Scientist: The target is ribosome-recycling factor from Brucella suis.

Target sequence: MSDAFDINDLKRRMEGAVNALKHDLGGLRTGRASASLLEPITIEAYGSTMPINQVANISVPESRMLSVSVWDKSMVGAVERAIRDSGLGLNPITDGMTLRIPLPELNEQRRKELVKIAHQYAEQGRIAARHVRRDGMDQLKKLEKDSVISQDESRVLSEKVQKLTDDTIAEMDKIVAVKEGEIMQV

Starting minibinder: SKDEYFARFMSELAPYYSKMASRGDLEGAREYHSRTVSELKKAKDEEEARKVFEKALKELEEALRKQ

In silico complex, binder last:
Amino acid sequence: MSDAFDINDLKRRMEGAVNALKHDLGGLRTGRASASLLEPITIEAYGSTMPINQVANISVPESRMLSVSVWDKSMVGAVERAIRDSGLGLNPITDGMTLRIPLPELNEQRRKELVKIAHQYAEQGRIAARHVRRDGMDQLKKLEKDSVISQDESRVLSEKVQKLTDDTIAEMDKIVAVKEGEIMQV
Amino acid sequence: SKDEYFARFMSELAPYYSKMASRGDLEGAREYHSRTVSELKKAKDEEEARKVFEKALKELEEALRKQ
């Protein structure tokens, strides 16, 4: 195998495009409850700024409900205000030492908008993969023209680059389909 | 200061309270929390507070082992 062509470099670049797609899709809210939604929220406790999960137990009793069970009754009001004032659009309902936080359901129009954005990210990823393929194919053409690799070697390596590209695009399509299903589910 | 070591010790205990609650013993978690807060408030300095913290940690570890 020629040292002049590094298919593993193309593989790393393809993987980078997949990872960028995963990161972009992770930024799309699905409306499902997760304890991580409250992680950025802090309160003043014991003279210090503390994350909410250090003064309460956060649980997910239902797909669109968060439950925040505060350890100390004296902190209930501070926790409730911190959640309400967080800018996340959350409206906790206080029941003793427990705060119930319903998450609003995404309407159909917003779901369609999120799906459109997810497909835009997928297309950006596919374009990046095809750019990597083009660069790889151009490298092989130059190496063949310069007689660094044979015509047969160029053909075999081109087939490997195409296969890598097809596998990468198939993976991206699978990732987007999973995310689309998550967005369209309630 | 008192507020600094109080908050630090409570933050170190928080995962244990959460583990008790996740295993279904929310009331036990609250009882241990309340007792430790009360004892830490009585501590005159960080050395006394550390003794309270170390006792509380040992008790939480034992309680979780029995669950």

All structures and binding outcomes here are computed predictions, and none is measured in an experiment.

What does the first trial, S18W, do?

Colleague: Ser18 is in the binder's first helix, with no contacts to assign because the starting design cannot be placed reliably on the target. The edit ranks just as poorly, so the start remains our template, the best design so far. A large aromatic side chain here leaves the placement unresolved.

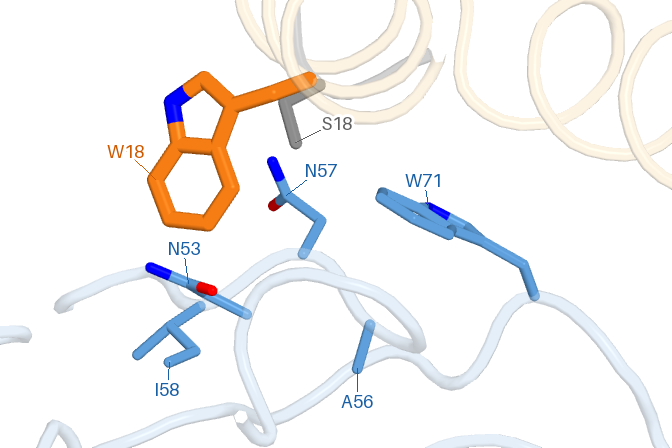
S18W is shown with target Asn53, Asn57 and Trp71, with the old side chain gray, the new one orange and target residues blue. Throughout, dashed lines are the polar contacts of just the one model drawn; only those that persist from model to model count as bonds in the text.

Scientist: What about S18N at that same serine?

Colleague: It comes out ahead and becomes the template. The binder now has a defined position, with Asn18 hydrogen bonding to the target's Asn53 backbone and to Asn57 while resting against Trp71. A short amide can both donate and accept hydrogen bonds, which probably suits this polar spot.

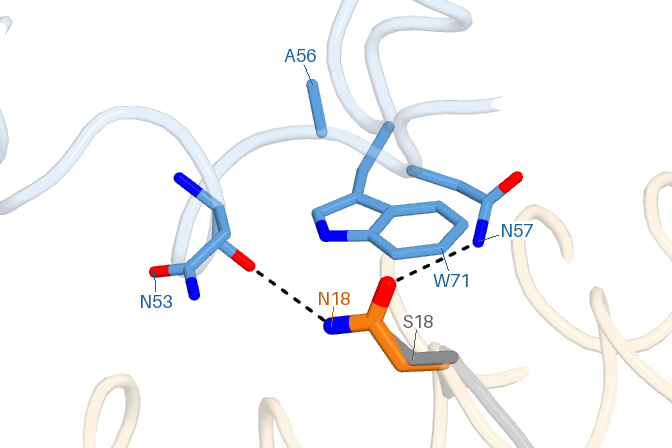
S18N is shown with target Asn53, Ala56, Asn57 and Trp71.

Scientist: How does M10F fare?

Colleague: Met10, in the first helix, lies against target Tyr46. The calculation disfavors the edit, so methionine stays. Phe10 still meets Tyr46 and binder Ala7 gains contact with target Met50, but binder Ser11 trades its hydrogen bond to target Gln54 for simple packing, and Asn18 loses its bond to the target backbone. The rigid ring may shift the helix away from these polar partners.

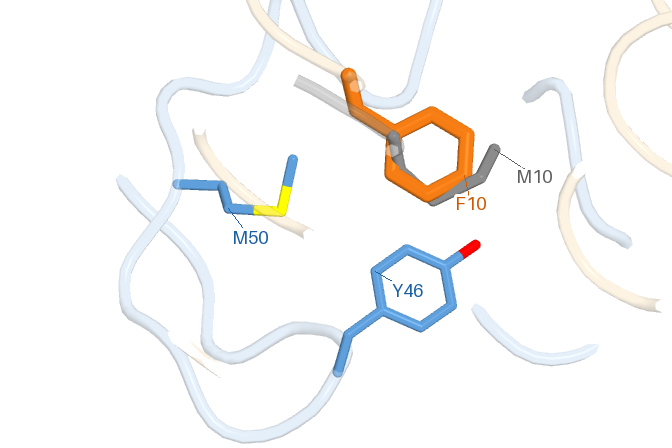
M10F is shown with target Tyr46 and Met50.

Scientist: And D3P, near the start of that helix?

Colleague: Asp3 sits against target Gly47. The ranking is essentially unchanged, and the template is kept. Pro3 only grazes target Tyr46. Binder Lys2 now reaches Tyr46 and Gly47, and Ala7 meets target Met50, while Ser11 loses its hydrogen bond to Gln54. The gains and losses may cancel, and proline is usually tolerated in a helix's first turn.

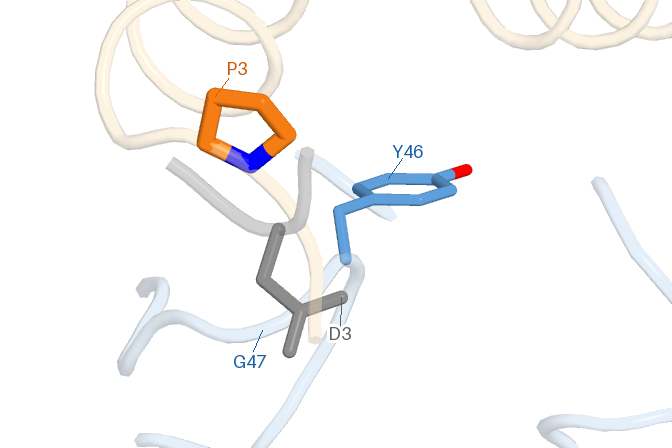
D3P is shown with target Tyr46 and Gly47.

Scientist: What happens with Y17F+S22N?

Colleague: Both are in the first helix, where Tyr17 leans on target Trp71 and Ser22 hardly reaches target Asn57. The pair ranks higher, and both edits enter the template. Phe17 keeps the Trp71 contact without the hydroxyl, and Asn22 forms a hydrogen bond to Asn57. The amide's longer reach is a plausible reason, but neither edit is tested alone, so the credit cannot be divided.

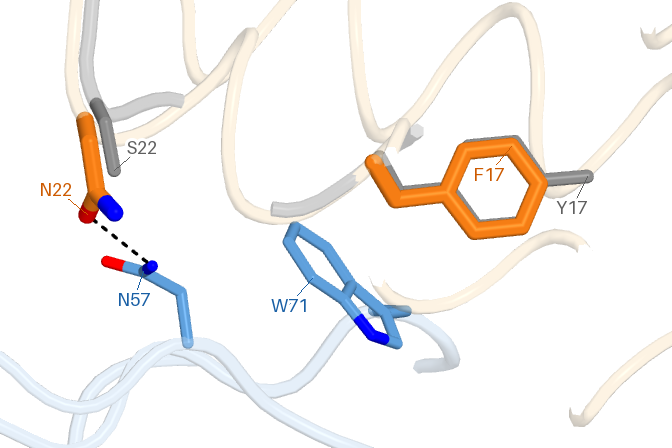
Y17F+S22N is shown with target Asn57 and Trp71.

Scientist: E4R reverses a charge. What follows?

Colleague: Glu4, in the first helix, has no consistent partner on the target. The edit is favored by the calculation and carried forward. Arg4 has no such partner either, so the contacts don't explain the gain.

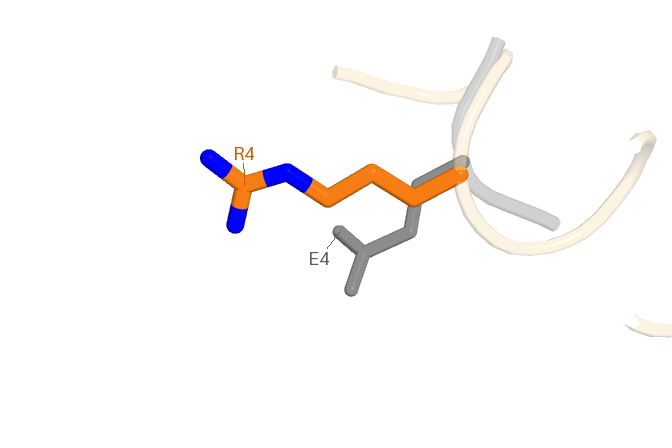
E4R is shown with no target residue near enough to draw.

Scientist: What does adding a hydroxyl with F6Y do?

Colleague: Phe6, also in the first helix, rests against target Tyr46. This design comes out behind, and Phe6 is retained. Tyr6 makes no lasting contact with the target. Perhaps the hydroxyl, which needs water or a hydrogen-bond partner, makes the ring less suited to this site.

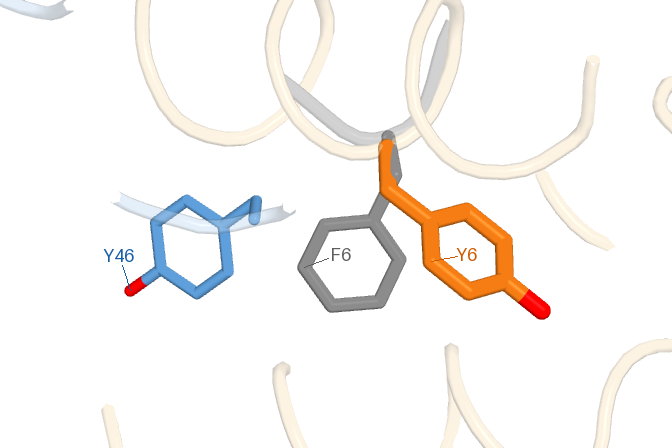
F6Y is shown with target Tyr46.

Scientist: How about K19E+R30L?

Colleague: Lys19, in the first helix, makes no regular target contact. Arg30, in the second, hydrogen bonds to the backbones of target Val70 and Met97 and lies along Trp71 and Met97. The pair ranks far lower and is dropped. Leu30 keeps only the Trp71 contact, Glu19 stays unengaged, and binder Asn18 loses touch with Trp71. Leucine cannot replace arginine's hydrogen bonds, which is the likely cause, though the charge reversal at position 19 may contribute.

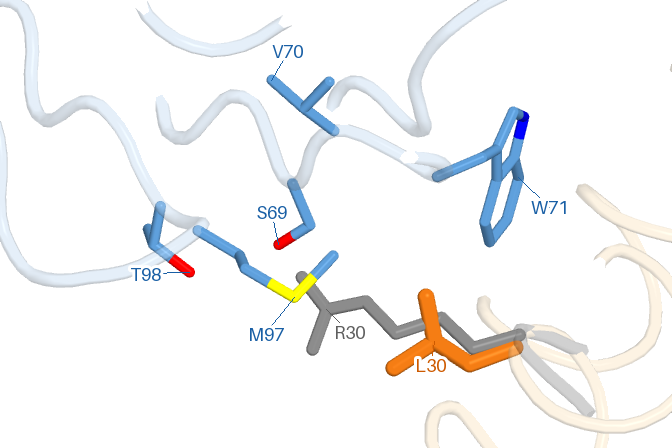
R30L is shown with target Ser69, Val70, Trp71, Met97 and Thr98.

Scientist: Suppose N18S restores the original serine?

Colleague: In the template, Asn18 bonds to the target's Asn53 backbone and Asn57 and touches Trp71. The reversal is strongly disfavored, so asparagine stays. Ser18 retains only the bond to Asn57. Elsewhere, binder Met10 moves from target Tyr46 to Met50, and Arg30 loses its bond to the Met97 backbone. Binder His33 gains packing with Tyr46, and the Asp3 backbone bonds to target Ser48. Serine seems too short to bridge asparagine's partners, letting the interface shift.

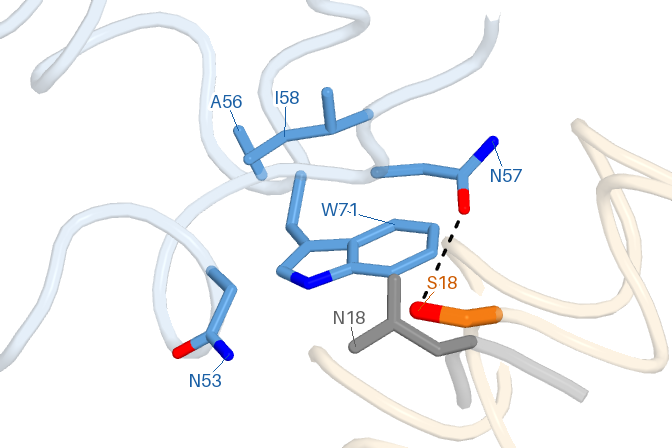
N18S is shown with target Asn53, Asn57 and Trp71.

Scientist: What comes of D3Q+A7E?

Colleague: In this template Asp3 contacts target Tyr46, while Ala7, a turn along the helix, skims target Tyr46, Ser48 and Met50. The result is about level, and neither edit is kept. Gln3 hydrogen bonds to the target's Gly47 backbone, Glu7 bonds to and rests on Ser48, and binder His33 settles against Tyr46. However, binder Met10 loses Tyr46 and Ser11 loses its bond to Gln54. The new contacts apparently just offset the lost ones.

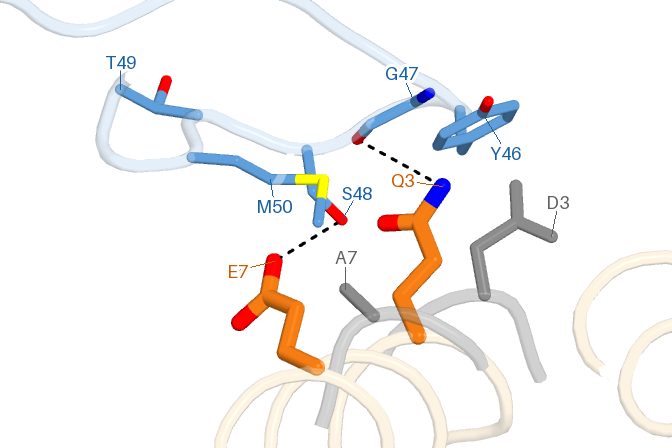
D3Q+A7E is shown with target Tyr46, Gly47, Ser48 and Met50.

Scientist: And A21F+A29Y?

Colleague: Ala21, in the first helix, fits against target Asn57 and Trp71, and Ala29, in the second, also meets Trp71. The pair comes out far behind, so both alanines remain. The binder can no longer be placed with confidence. There is probably too little room around Trp71 for the added rings, though either edit alone could be responsible.

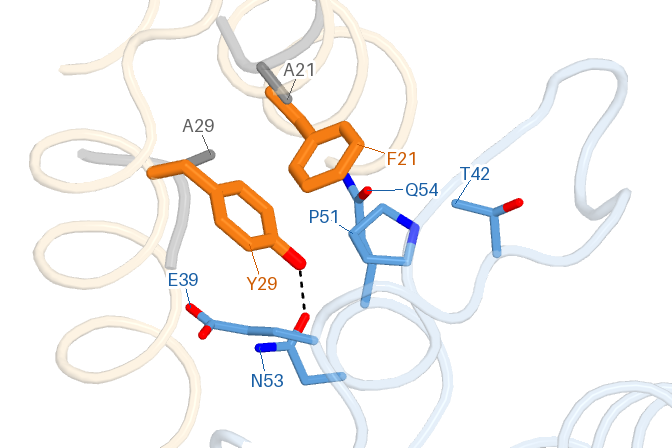
A21F+A29Y is shown with the old binder laid onto the new pose, near target Glu39, Thr42, Pro51, Asn53 and Gln54.

Scientist: What does the prediction make of H33R?

Colleague: His33, in the second helix, hydrogen bonds to target Tyr46 and lies against Trp71. The edit ranks much lower and is discarded. No dependable binding arrangement emerges with Arg33. Histidine's compact polar ring may serve both aromatic partners in a way that a long, charged side chain cannot.

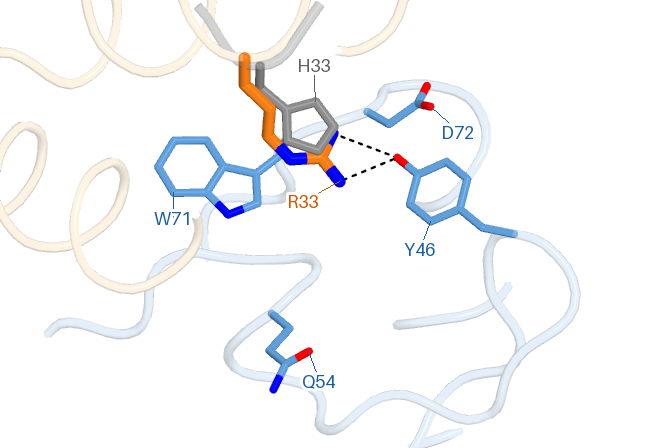
H33R is shown with target Tyr46, Gln54, Trp71 and Asp72.

Scientist: What about S11A, back in the first helix?

Colleague: Ser11 hydrogen bonds to target Gln54. The edit comes out ahead in the prediction and joins the template. Ala11 only brushes target Met50 and Gln54, so the contacts alone don't account for it. Alanine favors a helix more than serine does, and a surface hydrogen bond may be worth little when water competes for it.

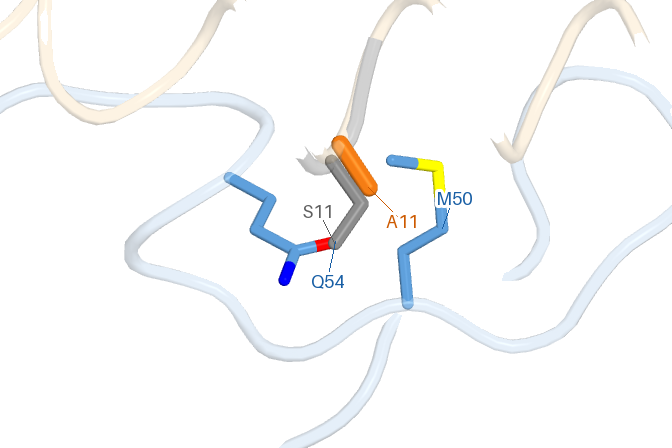
S11A is shown with target Met50 and Gln54.

Scientist: How does N18K compare?

Colleague: Asn18 still links the target's Asn53 backbone, Asn57 and Trp71. Lysine is heavily disfavored, and the template stands. With Lys18, the binder's position becomes uncertain. Lysine is longer, charged and unable to accept hydrogen bonds through its side chain. Together with the serine and tryptophan results, this suggests that both the size and the bonding pattern of asparagine matter.

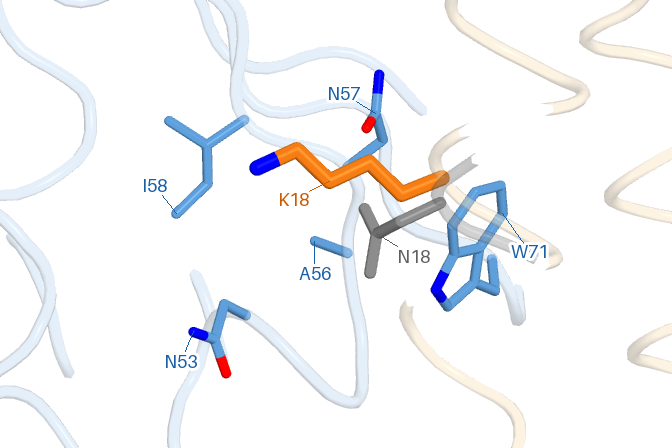
N18K is shown with target Asn53, Asn57 and Trp71.

Scientist: And F6Y, now that the template carries Ala11?

Colleague: Phe6 still lies against target Tyr46. The edit again ranks lower and is left out. This time Tyr6 keeps that contact, but binder Ala21, Leu26 and Ala29 lose target Trp71, while Ala14 gains it. The details differ between the two trials, yet both suggest that the hydroxyl is hard to accommodate without disturbing the packing somewhere.

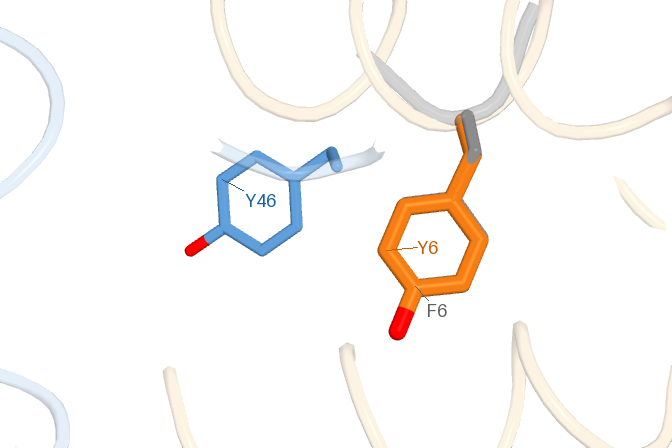
F6Y is shown beside target Tyr46.

Scientist: What does D3M do?

Colleague: Asp3 now touches both Tyr46 and Gly47 of the target. Methionine comes out behind, so aspartate is kept. Met3 holds Tyr46 but loses Gly47. Proline also gave up Gly47 in an earlier template without falling behind, so that loss is not a sufficient explanation.

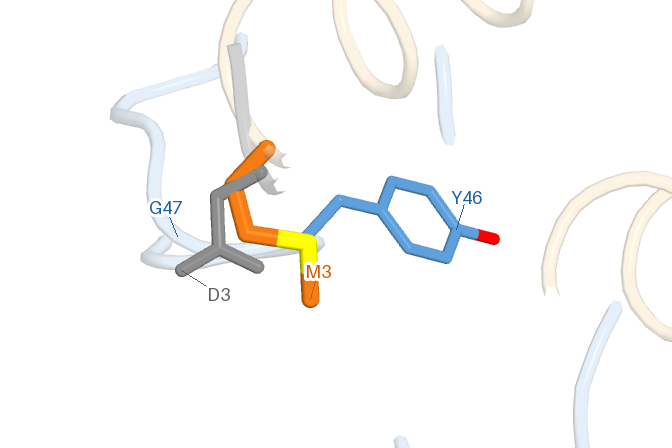
D3M is shown with target Tyr46 and Gly47.

Scientist: How does A14E turn out?

Colleague: Ala14, midway along the first helix, sits against target Gln54. The edit ranks far lower and is not adopted. With Glu14, the prediction finds no reliable placement. A larger, charged side chain probably fits badly where the helix runs close to the target.

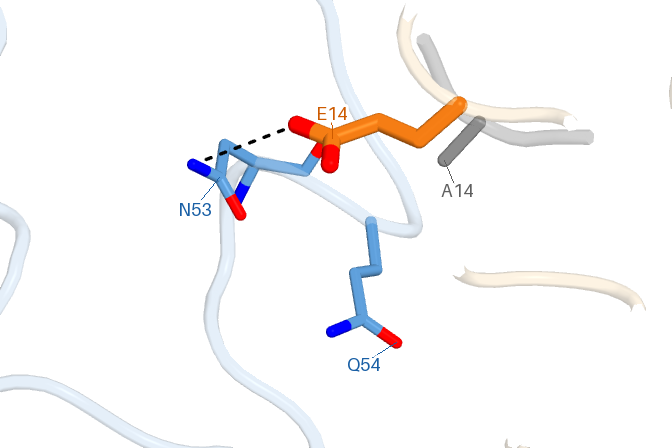
A14E is shown with target Asn53 and Gln54.

Scientist: Which design is best overall?

Colleague: The template carrying E4R+S11A+Y17F+S18N+S22N. It ranks far above the start, and its interface is predicted with moderate confidence.

Final sequence: SKDRYFARFMAELAPYFNKMANRGDLEGAREYHSRTVSELKKAKDEEEARKVFEKALKELEEALRKQ

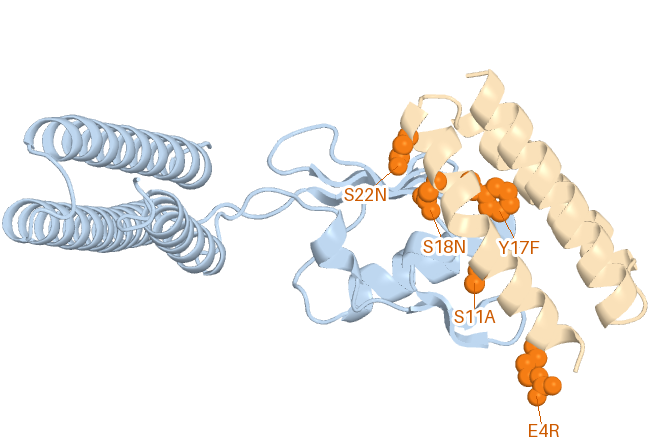
The final complex is shown with the target pale blue, the binder pale orange and the side chains that differ from the start as orange spheres.

Scientist: So what does this target want from a binder?

Colleague: The predictions favor two helices that enclose target Trp71 and Tyr46, with hydrogen bonds alongside. Binder Phe17, Ala21, Leu26 and Ala29 surround Trp71, while Asp3, Phe6, Met10 and Val37 meet Tyr46, and the ring of His33 links the two patches. The clearest preference is for a short amide at binder position 18, reaching the target's Asn53 backbone and Asn57. Binder Asn22 also bonds to Asn57, and Arg30 supplies a long donor for the target's Val70 and Met97 backbone, though the evidence for both comes from paired edits.

The predictions also favor alanine at binder positions 11 and 14 and, for unclear reasons, arginine at 4. They disfavor serine, lysine or tryptophan in place of Asn18, rings at 21 and 29 together, glutamate at 14, arginine at 33, and the pair that removes Arg30. Tyrosine at 6, phenylalanine at 10 and methionine at 3 carry smaller penalties. Added bulk or hydrogen bonds do not by themselves improve predicted binding, which seems to depend on preserving the fit around the target's two aromatic residues.